User: The target is a phosphagen kinase C-terminal domain-containing protein from Legionellales.

Target sequence: MESVVNQIIHYEKQLLAKKDSVAVLINLIDDEFIEYGSNGKIHDKNEAARWLSLEDYSEATGTEFEAKLLVEDVVLLTYLSEMKQNHFSESKFARRISIWRRKNNIWRMVFHQGISLEK

Starting nanobody, numbered sequentially: EVQLVESGGGLVKPGGSLRLSCAASGFTFPIDEMAWFRQAPGKEREFVSAISWDRSARYADSVKGRFTISRDNAKNSLYLQMNSLRAEDTAVYYCAALVQPFMGSEKDYWGQGTLVTVSS

Predicted complex (target, then binder):
Amino acid sequence: MESVVNQIIHYEKQLLAKKDSVAVLINLIDDEFIEYGSNGKIHDKNEAARWLSLEDYSEATGTEFEAKLLVEDVVLLTYLSEMKQNHFSESKFARRISIWRRKNNIWRMVFHQGISLEK
Amino acid sequence: EVQLVESGGGLVKPGGSLRLSCAASGFTFPIDEMAWFRQAPGKEREFVSAISWDRSARYADSVKGRFTISRDNAKNSLYLQMNSLRAEDTAVYYCAALVQPFMGSEKDYWGQGTLVTVSS
């Protein structure tokens, strides 16, 4: 339980930082992945792969991680993110939720959503 | 590098027409929504019209029936056909592009604007 939770938090941080290769990062995404954007847009795994291939000047970190093993193969993860654009920007904060699922002994993110916090 | 460049502004008499264009370059992904905003001297920037990737459009009440927004997804171009122009339409018109990155905050990109002057 604790080692699984620590591993899931590590995977989430890899996706936030986007410093690994696209091949490494996309392997963390479930084929049935869905993300809801702030404008109501739904992103799938193909959209995630497209964005992971781009240079991103935003600095992104996560804190206040809480993870719950809902069942043996499903983890609910919540946290606070901070993102700062490269030049004129104040930090943007969001509460985020991810659902991670194990299939064939591999953990992948199957759901993500961020809710922007006004500052 | 992402760029938005507006063109087509100018001087026109009341009741006249203009067509604005915006060329987007450097985008390697679909642009979720493109929009026109305008800013008259001494006023805050205001929404004019927006159009989604699927070409559904929305308009500010002040321009409904007079302005028509369109986009060409193959060219990454945005257009605004402005008919029945009025003095209050005088403003700098800005092209904007809105994207929602994966696990990120919304990003908006702005052009430098094109001046539209409606005057007798």

Reply: All structures and binding effects here are computed rather than measured.

User: What happens on changing the binder's phenylalanine 102 to arginine and glycine 104 to arginine?

Reply: Predicted binding is weaker than for the start. In the CDR3 loop, Phe102 sits among the target's Ile29, Phe33, Ala48, Trp51 and Leu52, while Gly104 grazes the surface. A charge probably suits that hydrophobic pocket poorly, but the variant cannot be placed reliably, and neither change is isolated.

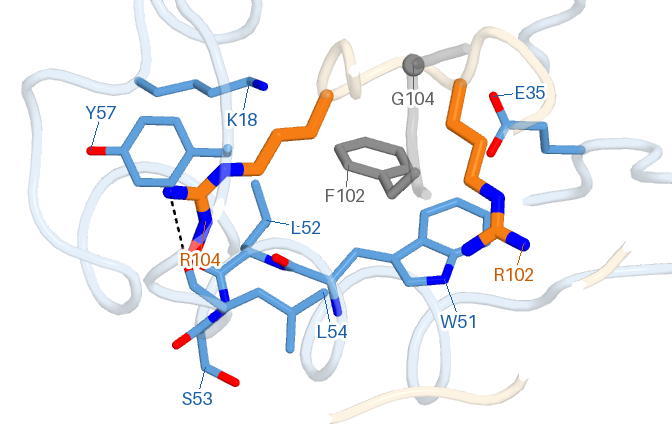
Phenylalanine 102 to arginine and glycine 104 to arginine, with old side chains gray, new ones orange, and target residues, including Trp51, blue. These views use one predicted model apiece and draw its polar contacts as dashes; the text goes by what most predictions agree on, which may be fewer bonds.

User: How about valine 99 to glutamate, phenylalanine 102 to isoleucine and serine 105 to phenylalanine?

Reply: This variant scores far below the start. Originally, Val99 and Phe102 both touch the target's Trp51, and Ser105 makes little contact. Disturbing that nonpolar packing may be costly, though the new arrangement is uncertain.

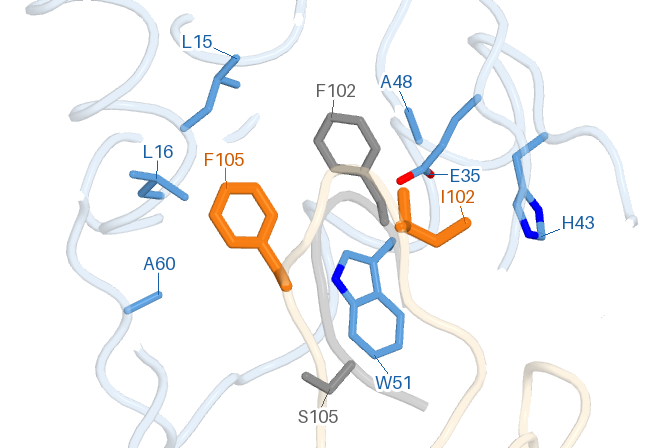
Phenylalanine 102 to isoleucine and serine 105 to phenylalanine, with target Leu16 and Trp51.

User: And proline 30 to tyrosine, phenylalanine 102 to histidine and serine 105 to tryptophan?

Reply: Computed binding goes down sharply. Pro30, in CDR1, rests against the target's Arg50 in the start. Histidine may be too polar for the Phe102 pocket, but no dependable structure shows what each change does.

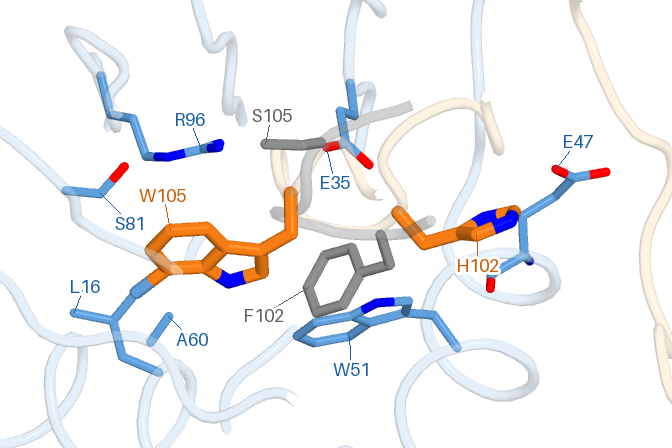
Phenylalanine 102 to histidine and serine 105 to tryptophan, with target Glu35 and Trp51.

User: What does glutamate 106 to threonine do?

Reply: Predicted binding is about the same, so the start remains the current lead. The binder shifts, and this CDR3 position trades a hydrogen bond to the target's Ser38 for bonds to Ser58. Contacts form with target His87 and Phe88 and disappear at Arg50, perhaps balancing out.

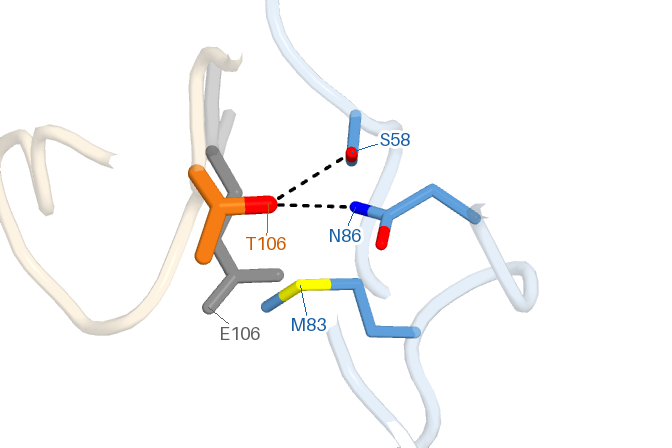
Glutamate 106 to threonine near target Ser58 and Met83, with the old binder overlaid on the new pose.

User: What about glutamine 100 to isoleucine, glycine 104 to arginine and aspartate 108 to glutamate?

Reply: Predicted binding is stronger, making this the current lead. Arg104 reaches where glycine cannot, forming a salt bridge with the target's Asp56 and a hydrogen bond to its Leu16 backbone. Ile100 gives up glutamine's bonds to target Ser38 but touches Lys41, and position 108 has no steady contact either way. The arginine plausibly helps, though the credit cannot be divided.

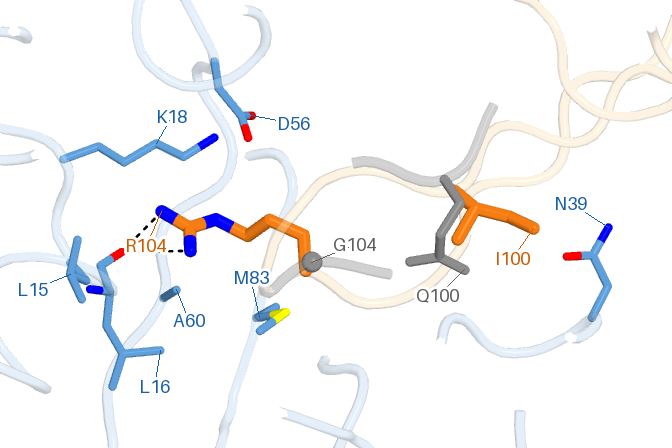
Glutamine 100 to isoleucine and glycine 104 to arginine, with target Leu16 and Asp56.

User: From there, arginine 104 to aspartate?

Reply: The predicted effect is negative. Reversing the charge removes the salt bridge to the target's Asp56. Asp104 pairs with target Arg96 and bonds to Ser38 in a shifted pose, which apparently does not compensate.

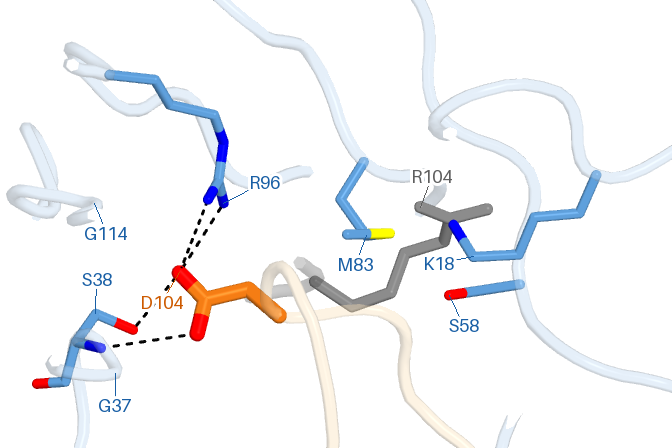
Arginine 104 to aspartate, with target Ser38 and Arg96.

User: How do phenylalanine 29 to isoleucine, aspartate 32 to asparagine and glutamate 106 to alanine fare?

Reply: Together they score far below the current lead. There, Phe29 touches the target's Trp51, Asp32 pairs with its Lys41, and Glu106 bonds to its Ser38. The ring and charges behind those contacts are gone, a possible cause, but the resulting pose is unclear.

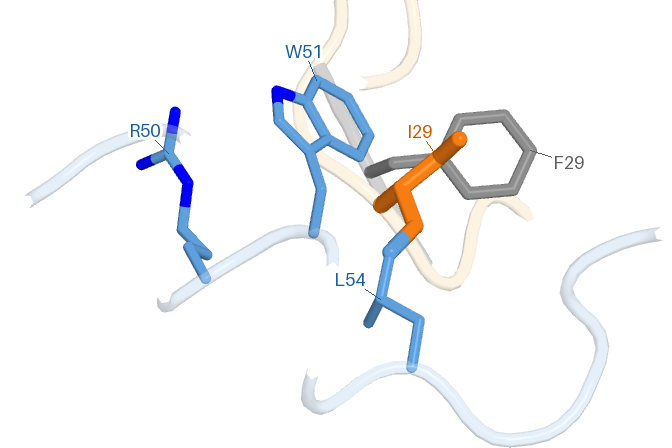
Phenylalanine 29 to isoleucine, with target Arg50, Trp51 and Leu54.

User: And proline 101 to glycine?

Reply: Computed binding goes up, and this becomes the current lead. Proline lies against the target's Trp51, which glycine only brushes, so local packing does not explain the gain. A more flexible CDR3 may let the binder settle differently: Phe29 moves to target Glu47, Asp32 bonds to target Ser38, and Arg104 now lies against target Arg96 and Gly114.

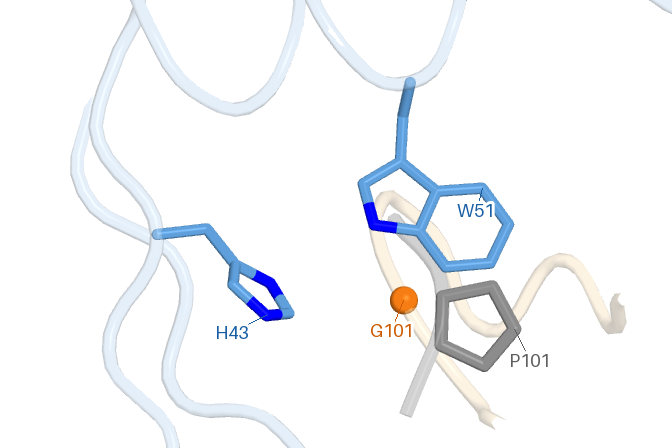
Proline 101 to glycine, with target His43 and Trp51.

User: What about valine 99 to tryptophan with phenylalanine 102 to asparagine?

Reply: This is expected to be a much weaker binder. Tryptophan may crowd valine's spot beside the target's Trp51, and small, polar asparagine seems a poor filler for the hydrophobic pocket. No trustworthy placement supports either inference.

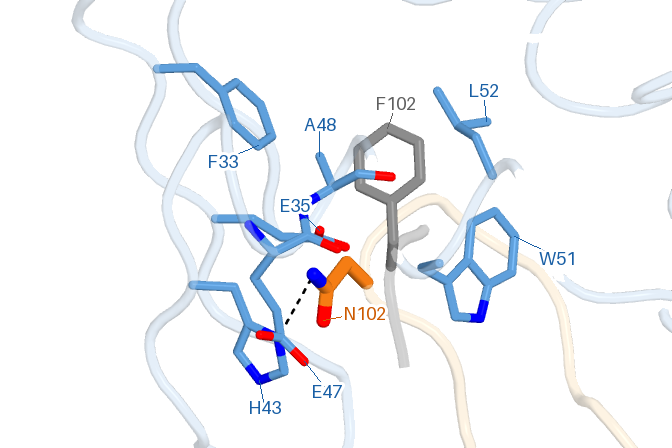
Phenylalanine 102 to asparagine, with target Phe33, Trp51 and Leu52.

User: Glycine 101 to aspartate, phenylalanine 102 to tryptophan and arginine 104 to threonine?

Reply: Predicted binding is far weaker. Asp101 bonds to the target's His43 and Trp51 but approaches the like charge of Glu47. Trp102 still occupies the pocket, while Thr104 leaves target Gly114 and bonds to Lys18. Repulsion or crowding may outweigh the added contacts.

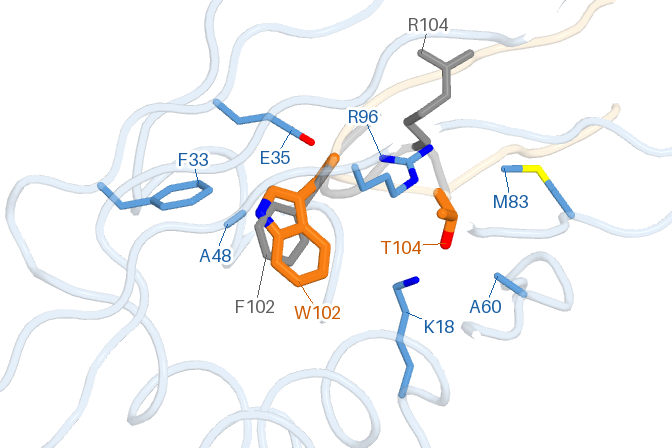
Phenylalanine 102 to tryptophan and arginine 104 to threonine, with target Lys18 and Phe33.

User: What does tryptophan 53 to tyrosine do?

Reply: The predicted effect is neutral, and Trp53 stays. Either ring at this CDR2 position leans on the target's Asn39, suggesting that the smaller one suffices.

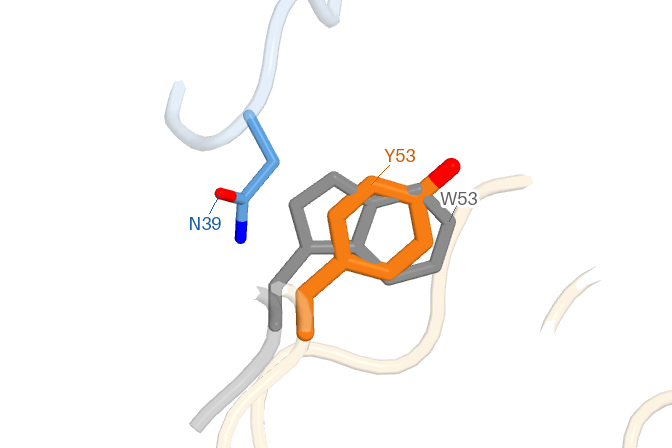
Tryptophan 53 to tyrosine, with target Asn39.

User: And phenylalanine 29 to serine with glycine 101 to arginine?

Reply: Computed binding goes down steeply. Ser29 loses the ring's contact with the target's Glu47. Arg101 lies against target Trp51 while the binder's Val99 loses that contact, and Glu106 loses its backbone pairing with target Ser58, suggesting a displaced loop.

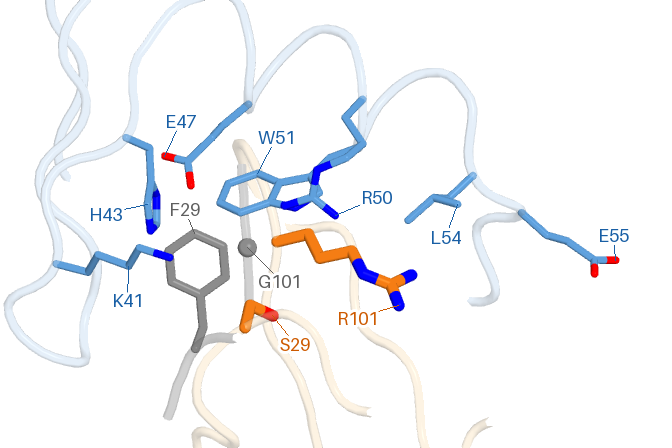
Phenylalanine 29 to serine and glycine 101 to arginine, with target Glu47 and Trp51.

User: How about valine 99 to tyrosine with glycine 101 to threonine?

Reply: The predicted effect is strongly negative. Both changes add bulk near the target's Trp51, where the loop may need compact residues. The variant's own contacts cannot be assigned with confidence.

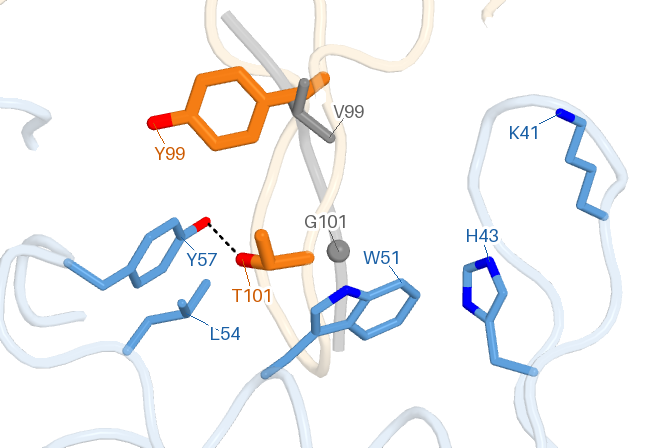
Valine 99 to tyrosine and glycine 101 to threonine, with target His43 and Trp51.

User: Phenylalanine 29 to leucine with glycine 101 to tyrosine?

Reply: The pair scores below the current lead. Leu29 keeps contact with the target's Glu47 and adds Trp51. Tyr101 reaches target Trp51 and Tyr57, but the binder's Ser105 comes away from Trp51, so the new ring may disturb its neighbours.

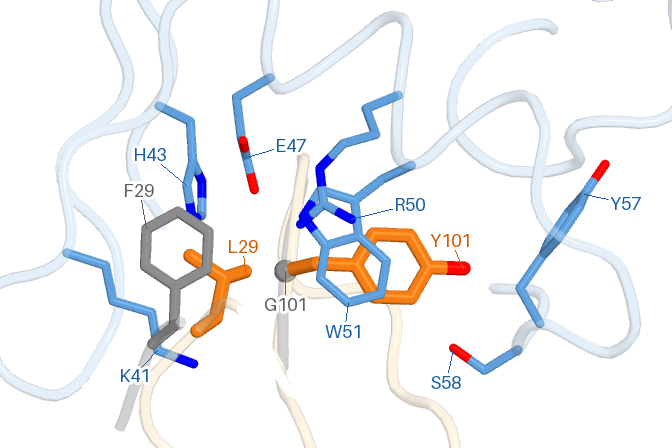
Phenylalanine 29 to leucine and glycine 101 to tyrosine, with target Trp51 and Tyr57.

User: And glycine 101 to tyrosine alone?

Reply: Predicted binding is weaker. Tyrosine gains packing against the target's Trp51 and Leu54, yet the backbone bond between binder Glu106 and target Ser58 disappears. The loop shape that glycine permits seems worth more than extra contact.

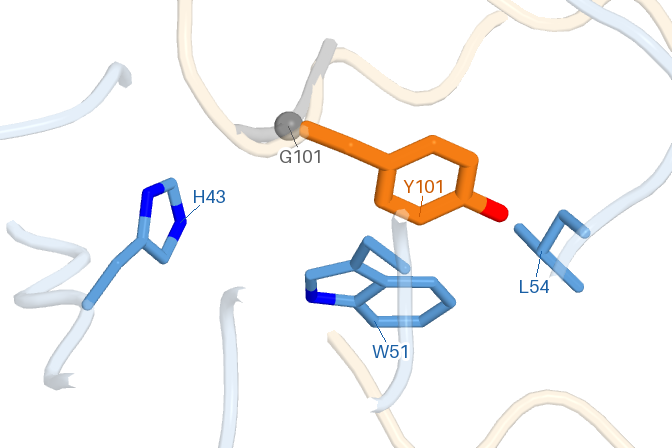
Glycine 101 to tyrosine, with target Trp51 and Leu54.

User: What about aspartate 32 to glutamine?

Reply: It scores about level with the current lead and is not kept. Glutamine loses the salt bridge to the target's Lys41 and the hydrogen bonds to Ser38 and Asn39. A new bond from binder Arg104 to target Ser116 may partly compensate.

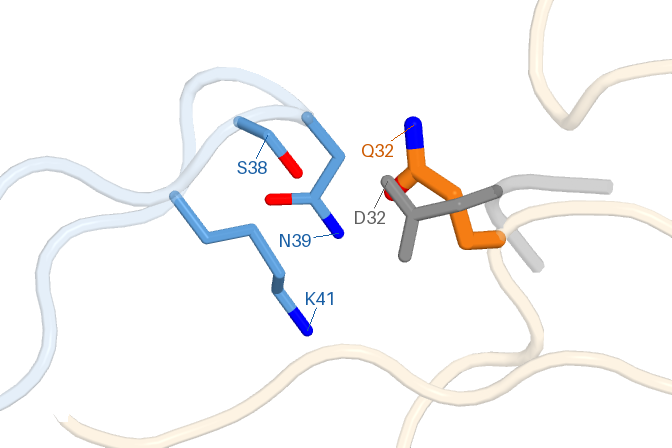
Aspartate 32 to glutamine, with target Ser38, Asn39 and Lys41.

User: Glutamate 33 to aspartate, arginine 104 to tryptophan and serine 105 to arginine?

Reply: Computed binding holds steady, and the current lead stays. Asp33 preserves CDR1's contact with the target's Phe88. Trp104 remains against target Gly114 and bonds to the Tyr36 backbone, while position 105 swaps a bond to target Lys18 for one to the Leu16 backbone. These look like even trades.

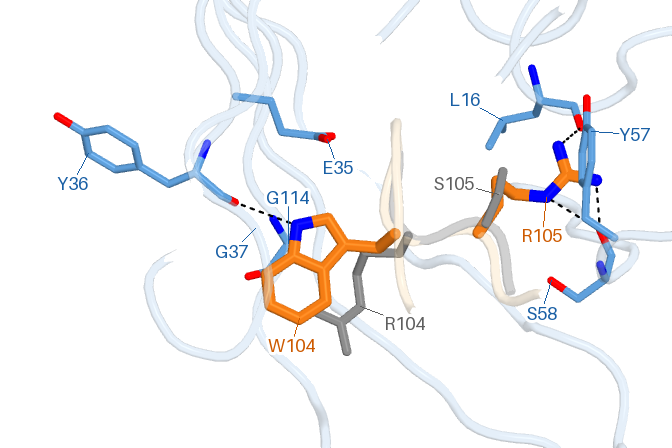
Arginine 104 to tryptophan and serine 105 to arginine, with target Leu16 and Tyr36.

User: What does phenylalanine 102 to aspartate do?

Reply: The variant is expected to be a far weaker binder. It has no reliable pose, but the change stands alone, tying the loss to position 102. Replacing the ring with a short, charged group probably leaves the hydrophobic pocket unfilled.

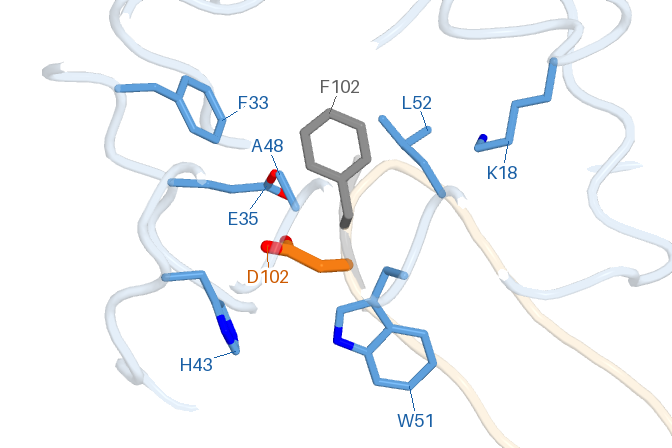
Phenylalanine 102 to aspartate, with target Phe33, Ala48 and Trp51.

User: And proline 30 to serine with glutamate 106 to tyrosine?

Reply: This variant scores above the current lead and replaces it. Tyr106 loses glutamate's salt bridge to the target's Lys92 but keeps the Ser58 backbone pairing, spreads across Ser58, Met83 and Asn86, and bonds to the Lys84 backbone. Ser30 only skims target Lys41, where proline makes closer contact. The ring's broader fit may explain the gain, though neither change is tested alone.

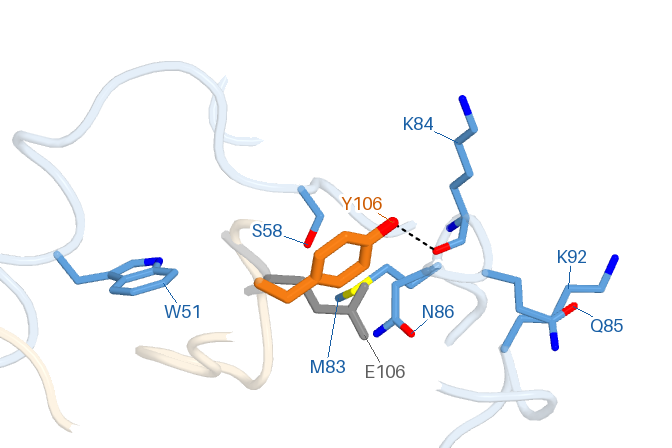
Glutamate 106 to tyrosine, with target Ser58, Met83, Lys84 and Asn86.

User: Which design ranks highest overall?

Reply: That variant does, scoring far above the start with a confidently predicted interface. It carries Ser30, Ile100, Gly101, Arg104, Tyr106 and Glu108.

Its sequence: EVQLVESGGGLVKPGGSLRLSCAASGFTFSIDEMAWFRQAPGKEREFVSAISWDRSARYADSVKGRFTISRDNAKNSLYLQMNSLRAEDTAVYYCAALVIGFMRSYKEYWGQGTLVTVSS

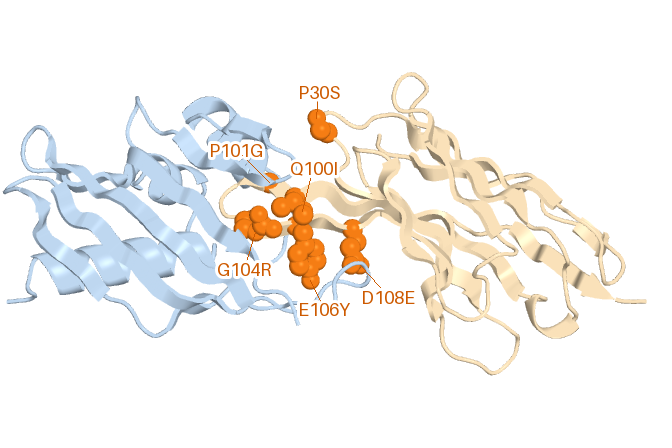
The final complex, with the target pale blue, the binder pale orange and the changed side chains as orange spheres.

User: What does this target want from a binder?

Reply: The predictions favor an interface carried by CDR3. Phe102 fills the pocket lined by the target's Leu15, Ile29, Phe33, Ala48, Trp51 and Leu52. Beside it, Met103, never varied, meets target Leu16, Met109 and His112. Glycine is preferred at 101, and compact, nonpolar Val99 appears to suit target Trp51.

The best design also places Tyr106 between the target's Ser58 and Asn86, Glu108 against its His87 and Phe88, and Phe29 along the helix bearing Trp51, although their separate contributions are unresolved. There is more latitude at binder positions 32, 33, 53 and 105, and 104 appears to accept large side chains such as arginine or tryptophan.

The predictions disfavor aspartate at 104, proline or bulky residues at 101 and, above all, replacing Phe102: every variant that does so scores lower.